The target is peptide methionine sulfoxide reductase MsrA, an enzyme that repairs oxidized methionine. Its site combines helices bearing several aromatic side chains with neighboring loops.

Target sequence: MTTMEKKATFGAGCFWGVEAAYRQLPGVISTTVGYLGGTLDNPTYRDVCSGRTGHAEVVEVAYDAERITYDDLLTVFWENHDPTTLNRQGPDVGTQYRSAIFYHDDEQKSAAAASKEERERSGRYRRPIITEITPASSFYAAEDYHQQYLEKRGLSSCHIG

The starting design, a 90-residue minibinder: GLEELERELERLIAKLAKRFGLKAMYYIMRLMRIGVEAEEVSEETGGDEAAVNSTIASELKEHLQSMRDYDMLDADIERAILAMIRKYSQ

All structures and outcomes here are computed rather than measured, with each outcome reflecting how a structure prediction rates the variant's interface. Mutations are always in the binder, which meets the target through its second helix.

## Position 55

Q: Thr55, in the third helix, has no steady target contact. What does threonine 55 to tyrosine do?

A: It scores above the start and becomes the current lead. Tyr55 also lacks steady contact, though hydrogen bonds shift elsewhere, including a new one from binder Glu37 to target Tyr45. The contacts offer no direct explanation.

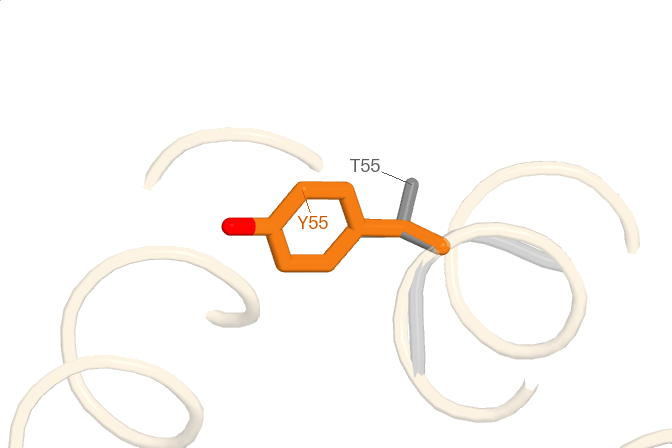
Threonine 55 to tyrosine, old side chain gray and new orange, with no target residue (otherwise blue) near enough to draw. Here and below, any dashes link polar atoms that lie close in one sampled model; some don't hold up in repeat predictions, and the text doesn't count them.

## Position 27

Q: Binder Tyr27 rests against target Pro91. How does tyrosine 27 to valine fare?

A: It is strongly disfavored by the calculation. Val27 loses the contact, probably because it is too short to reach the proline.

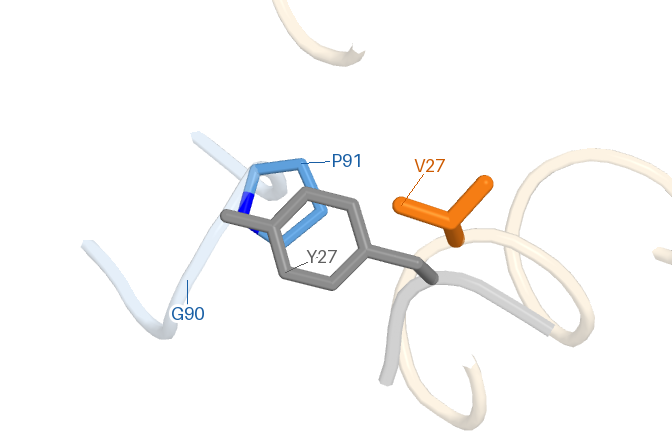
Tyrosine 27 to valine, with target Gly90 and Pro91.

## Positions 33 and 44

Q: Binder Arg33 touches the target's Trp16, hydrogen-bonds to its Tyr97 and forms a salt bridge with its Asp92. Binder Glu44 pairs with target Arg46. What about arginine 33 to glutamate with glutamate 44 to tryptophan?

A: The pair is predicted to weaken binding greatly, and the binder cannot be placed reliably. Removing both salt bridges and putting negative charge near target Asp92 could each contribute.

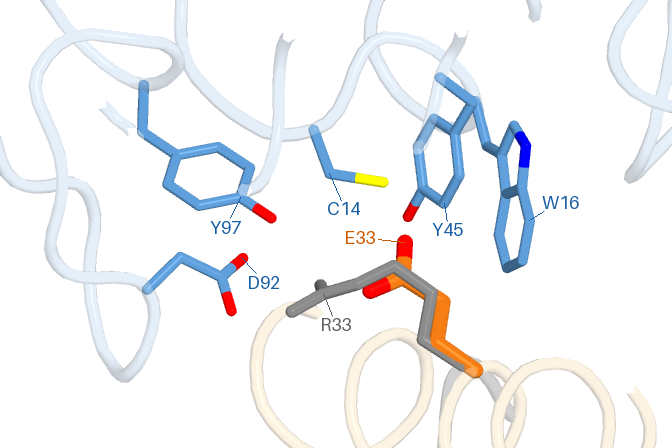
Arginine 33 to glutamate, overlaid on the earlier pose, with target Trp16, Asp92 and Tyr97.

## Positions 26 and 40

Q: Binder Tyr26 touches target Gln89, Pro91 and Ile160 and hydrogen-bonds to the target's Ala12 backbone. Binder Glu40 pairs with target Arg46. What follows from tyrosine 26 to proline with glutamate 40 to aspartate?

A: The variant is predicted to be roughly neutral and is not kept. Pro26 still meets target Pro91, and Asp40 touches target Arg46 without the salt bridge. The lost contacts may matter little, or new packing between binder Met29 and target Leu150 may compensate.

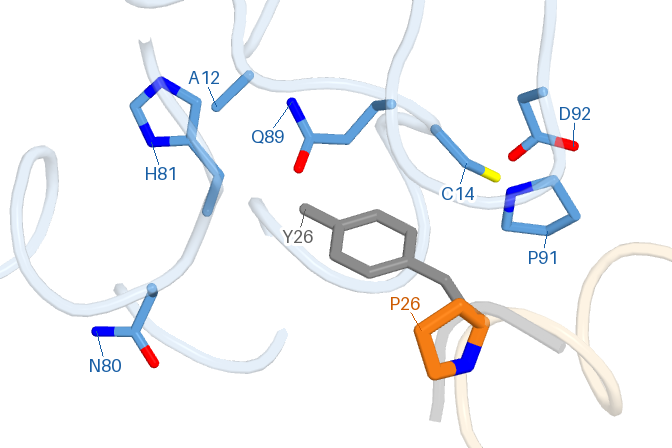
Tyrosine 26 to proline, with target Ala12, Gln89 and Pro91.

## Position 32

Q: Binder Met32 lies against target Leu150 and Leu155. What comes of methionine 32 to glycine?

A: It scores far below the current lead, with the binder's placement uncertain. Glycine probably gives up hydrophobic packing and loosens the helix.

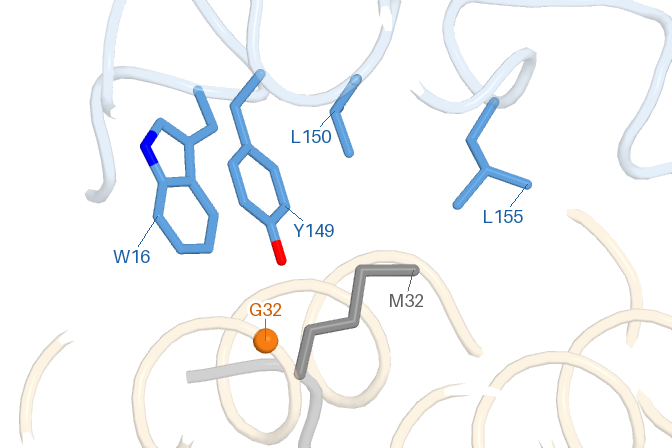
Methionine 32 to glycine, with target Leu150 and Leu155.

## Position 32 again

Q: And methionine 32 to phenylalanine, beside those same leucines?

A: This is expected to hurt badly. Phe32 reaches target Trp16, Tyr149, Arg153 and Leu155 but leaves Leu150. Taken with glycine, this suggests that the position needs a hydrophobic side chain flexible enough to fit.

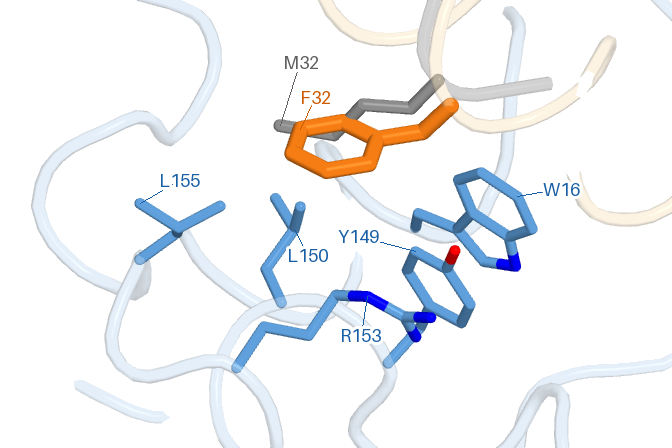
Methionine 32 to phenylalanine, with target Trp16, Tyr149, Arg153 and Leu155.

## Position 27 again

Q: Back at binder Tyr27 and its contact with target Pro91, what does tyrosine 27 to isoleucine do?

A: It is predicted to be highly deleterious, and no dependable pose emerges. As with valine, a branched aliphatic group seems a poor substitute for a ring against proline.

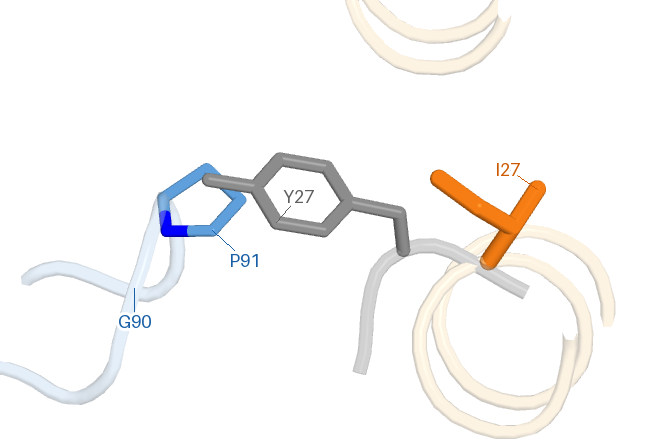
Tyrosine 27 to isoleucine, with target Gly90 and Pro91.

## Positions 37 and 41

Q: Binder Glu37 touches and hydrogen-bonds to target Tyr45, while binder Val41 has no consistent partner. How about glutamate 37 to leucine with valine 41 to leucine?

A: The pair is predicted to strengthen binding, and both mutations join the current lead. Leu37 nestles among target Tyr45, Arg46 and Cys49, and Leu41 reaches the same arginine. Binder Arg33 also gains contacts with target Tyr45 and Tyr97. The leucines plausibly bury nonpolar surface, which even arginine offers along its stem.

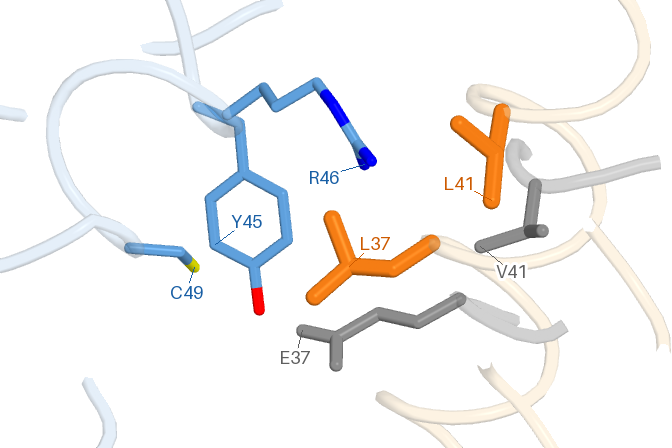
Glutamate 37 to leucine and valine 41 to leucine, with target Tyr45, Arg46 and Cys49.

## Position 30

Q: Binder Arg30 hydrogen-bonds to the backbone of target Pro91. What happens with arginine 30 to phenylalanine?

A: The calculation disfavors it. Phe30 finds no lasting contact, so the hydrogen bond appears to be lost without compensation.

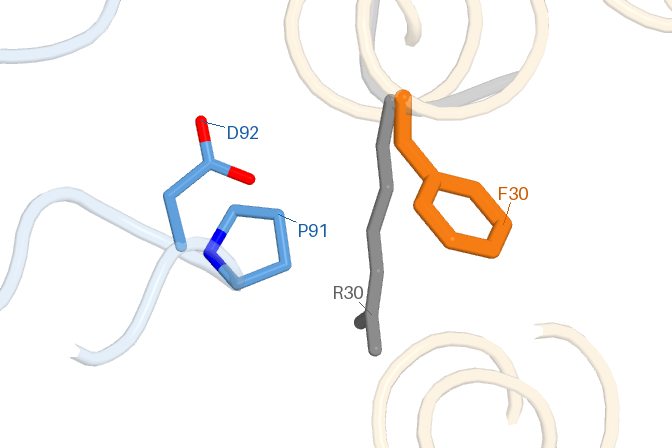
Arginine 30 to phenylalanine, with target Pro91 and Asp92.

## Positions 27 and 36

Q: Binder Tyr27 meets target Pro91, and binder Val36 sits among target Trp16, Tyr45 and Tyr145. What of tyrosine 27 to phenylalanine with valine 36 to glutamate?

A: The variant scores far below the current lead and has no trustworthy pose. Burying a charge among aromatic rings is a likely cost, though the missing tyrosine hydroxyl may also matter.

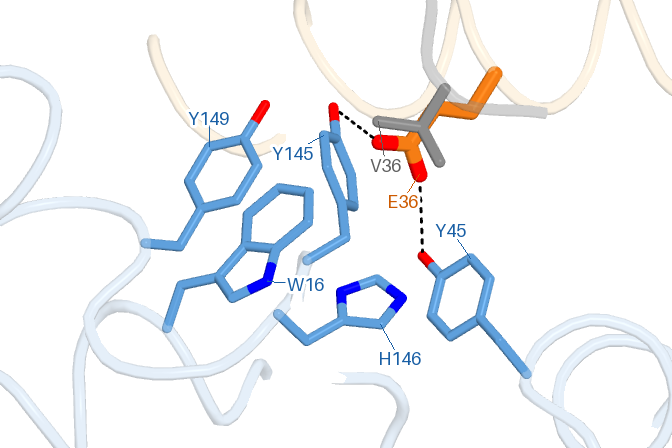
Valine 36 to glutamate, with target Trp16, Tyr45 and Tyr145.

## Position 41

Q: Binder Leu41 leans on target Arg46. Where does leucine 41 to alanine land?

A: It scores below the current lead. Ala41 only grazes the arginine, suggesting that leucine's reach is useful here.

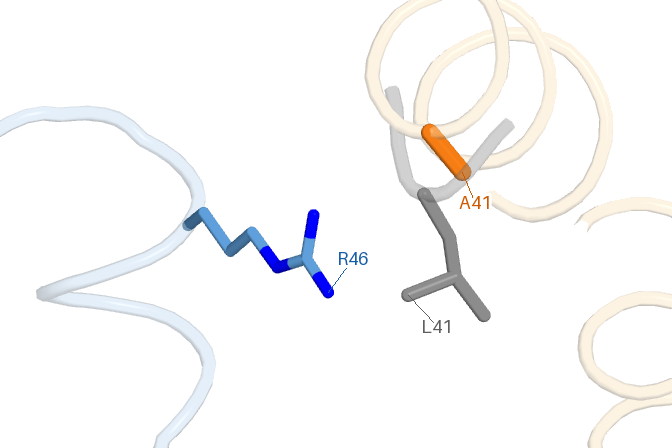
Leucine 41 to alanine, with target Arg46.

## Positions 22 and 33

Q: Binder Leu22 touches target Cys158, and binder Arg33 engages target Trp16, Tyr45, Asp92 and Tyr97. What do leucine 22 to glycine and arginine 33 to proline do together?

A: They are expected to hurt severely, leaving the binder's position unresolved. Proline removes the arginine's interactions and may kink the helix, while glycine probably sacrifices packing.

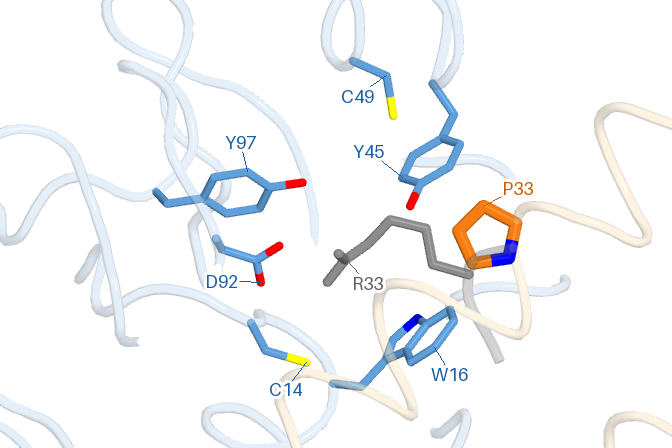
Arginine 33 to proline, with target Trp16, Tyr45, Asp92 and Tyr97.

## Positions 33 and 41

Q: With binder Arg33 in that same network and binder Leu41 against target Arg46, how does arginine 33 to isoleucine fare alongside leucine 41 to glutamine?

A: Binding is predicted to weaken sharply, again without a reliable pose. Isoleucine cannot supply arginine's charge or hydrogen bonds, but the polar glutamine may share the blame.

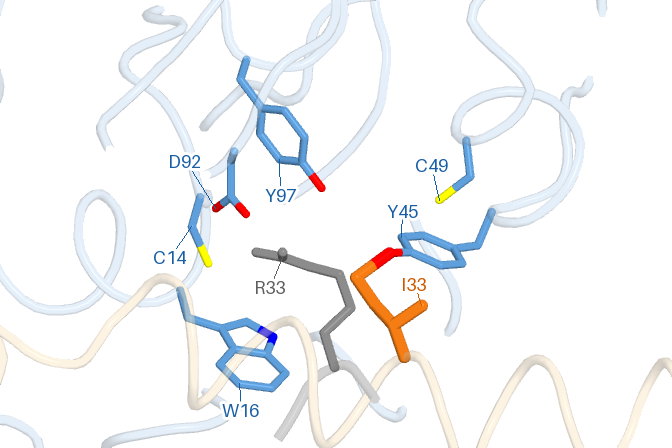
Arginine 33 to isoleucine, with target Trp16, Tyr45, Asp92 and Tyr97.

## Positions 25 and 40

Q: Binder Met25 contacts target Cys158 and His159, and binder Glu40 now hydrogen-bonds to target Tyr145. What about methionine 25 to valine with glutamate 40 to aspartate?

A: The pair is predicted to be deleterious. Asp40 keeps the hydrogen bond, whereas Val25 retains only target Cys158. Since Asp40 also appears in the neutral variant, valine's shorter reach is the likelier cause, though neither mutation is tested alone.

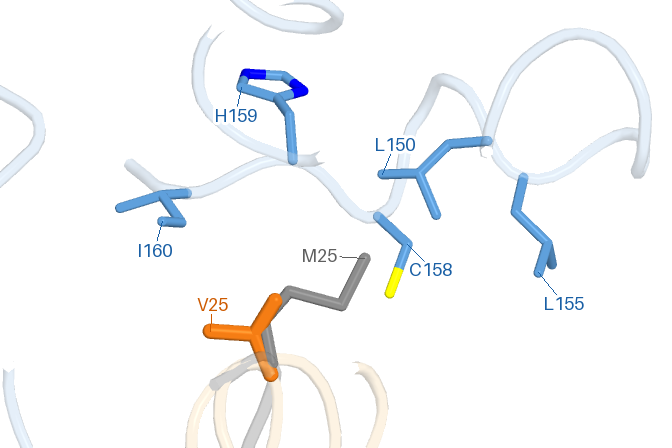
Methionine 25 to valine, with target Cys158 and His159.

## Position 37

Q: Binder Leu37 contacts target Tyr45, Arg46 and Cys49. What does leucine 37 to phenylalanine bring?

A: The calculation heavily disfavors it. Phe37 loses target Arg46, and binder Arg33 loses its hydrogen bond to target Tyr45 and its packing against target Tyr97. The larger ring may disturb that neighboring network.

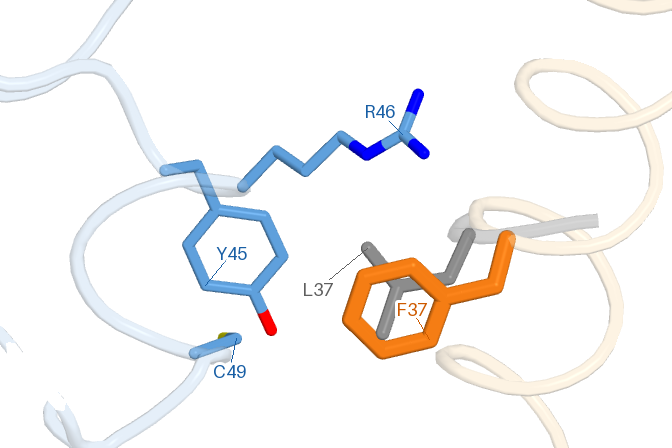
Leucine 37 to phenylalanine, with target Tyr45, Arg46 and Cys49.

## Positions 30 and 70

Q: Binder Arg30 hydrogen-bonds to the target's Pro91 backbone, and Tyr70, in the binder's third helix, to target Arg88. What results from arginine 30 to isoleucine with tyrosine 70 to aspartate?

A: The pair is expected to help, and the variant becomes the current lead. Ile30 fits against target Pro91 and Asp92, while Asp70 only brushes that proline. Isoleucine may replace the hydrogen bond with packing that phenylalanine misses, but neither mutation can be credited alone.

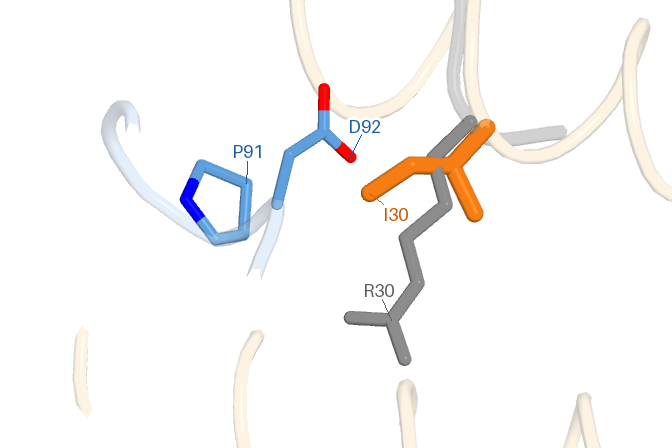
Arginine 30 to isoleucine, with target Pro91 and Asp92.

## What the target wants

This last variant is the best overall, scoring far above the start with a confidently predicted interface. It carries the new residues Ile30, Leu37, Leu41, Tyr55 and Asp70.

Final sequence: GLEELERELERLIAKLAKRFGLKAMYYIMILMRIGVLAEELSEETGGDEAAVNSYIASELKEHLQSMRDDDMLDADIERAILAMIRKYSQ

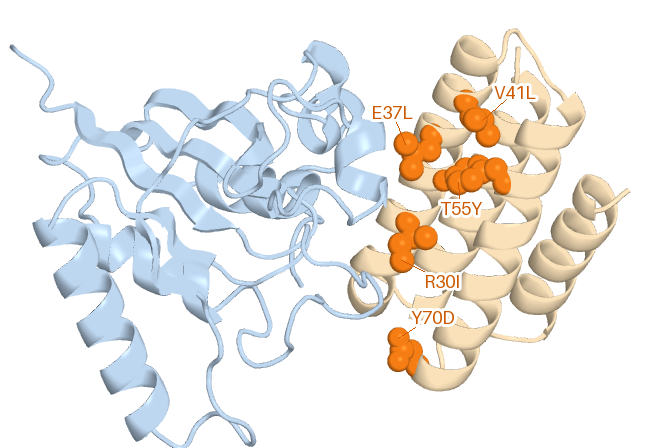
The final complex, target pale blue and binder pale orange, with side chains that differ from the start as orange spheres.

The predictions favor a binder helix centered on Arg33, paired with target Asp92 amid the target's Trp16, Tyr45 and Tyr97, although this arginine is never mutated alone. They favor tyrosine at 27 against target Pro91, flexible methionine at 32 and probably 25, and leucines at 37 and 41 along target Arg46. Paired mutations also point to compact hydrophobic side chains at 30 and 36. At the edge, binder Glu40 and Glu44 offer polar partners to target Tyr145 and Arg46.

The predictions argue against phenylalanine at 30, 32 or 37, smaller side chains at 27, 32 or 41 and, less certainly, negative charge at 33 or 36.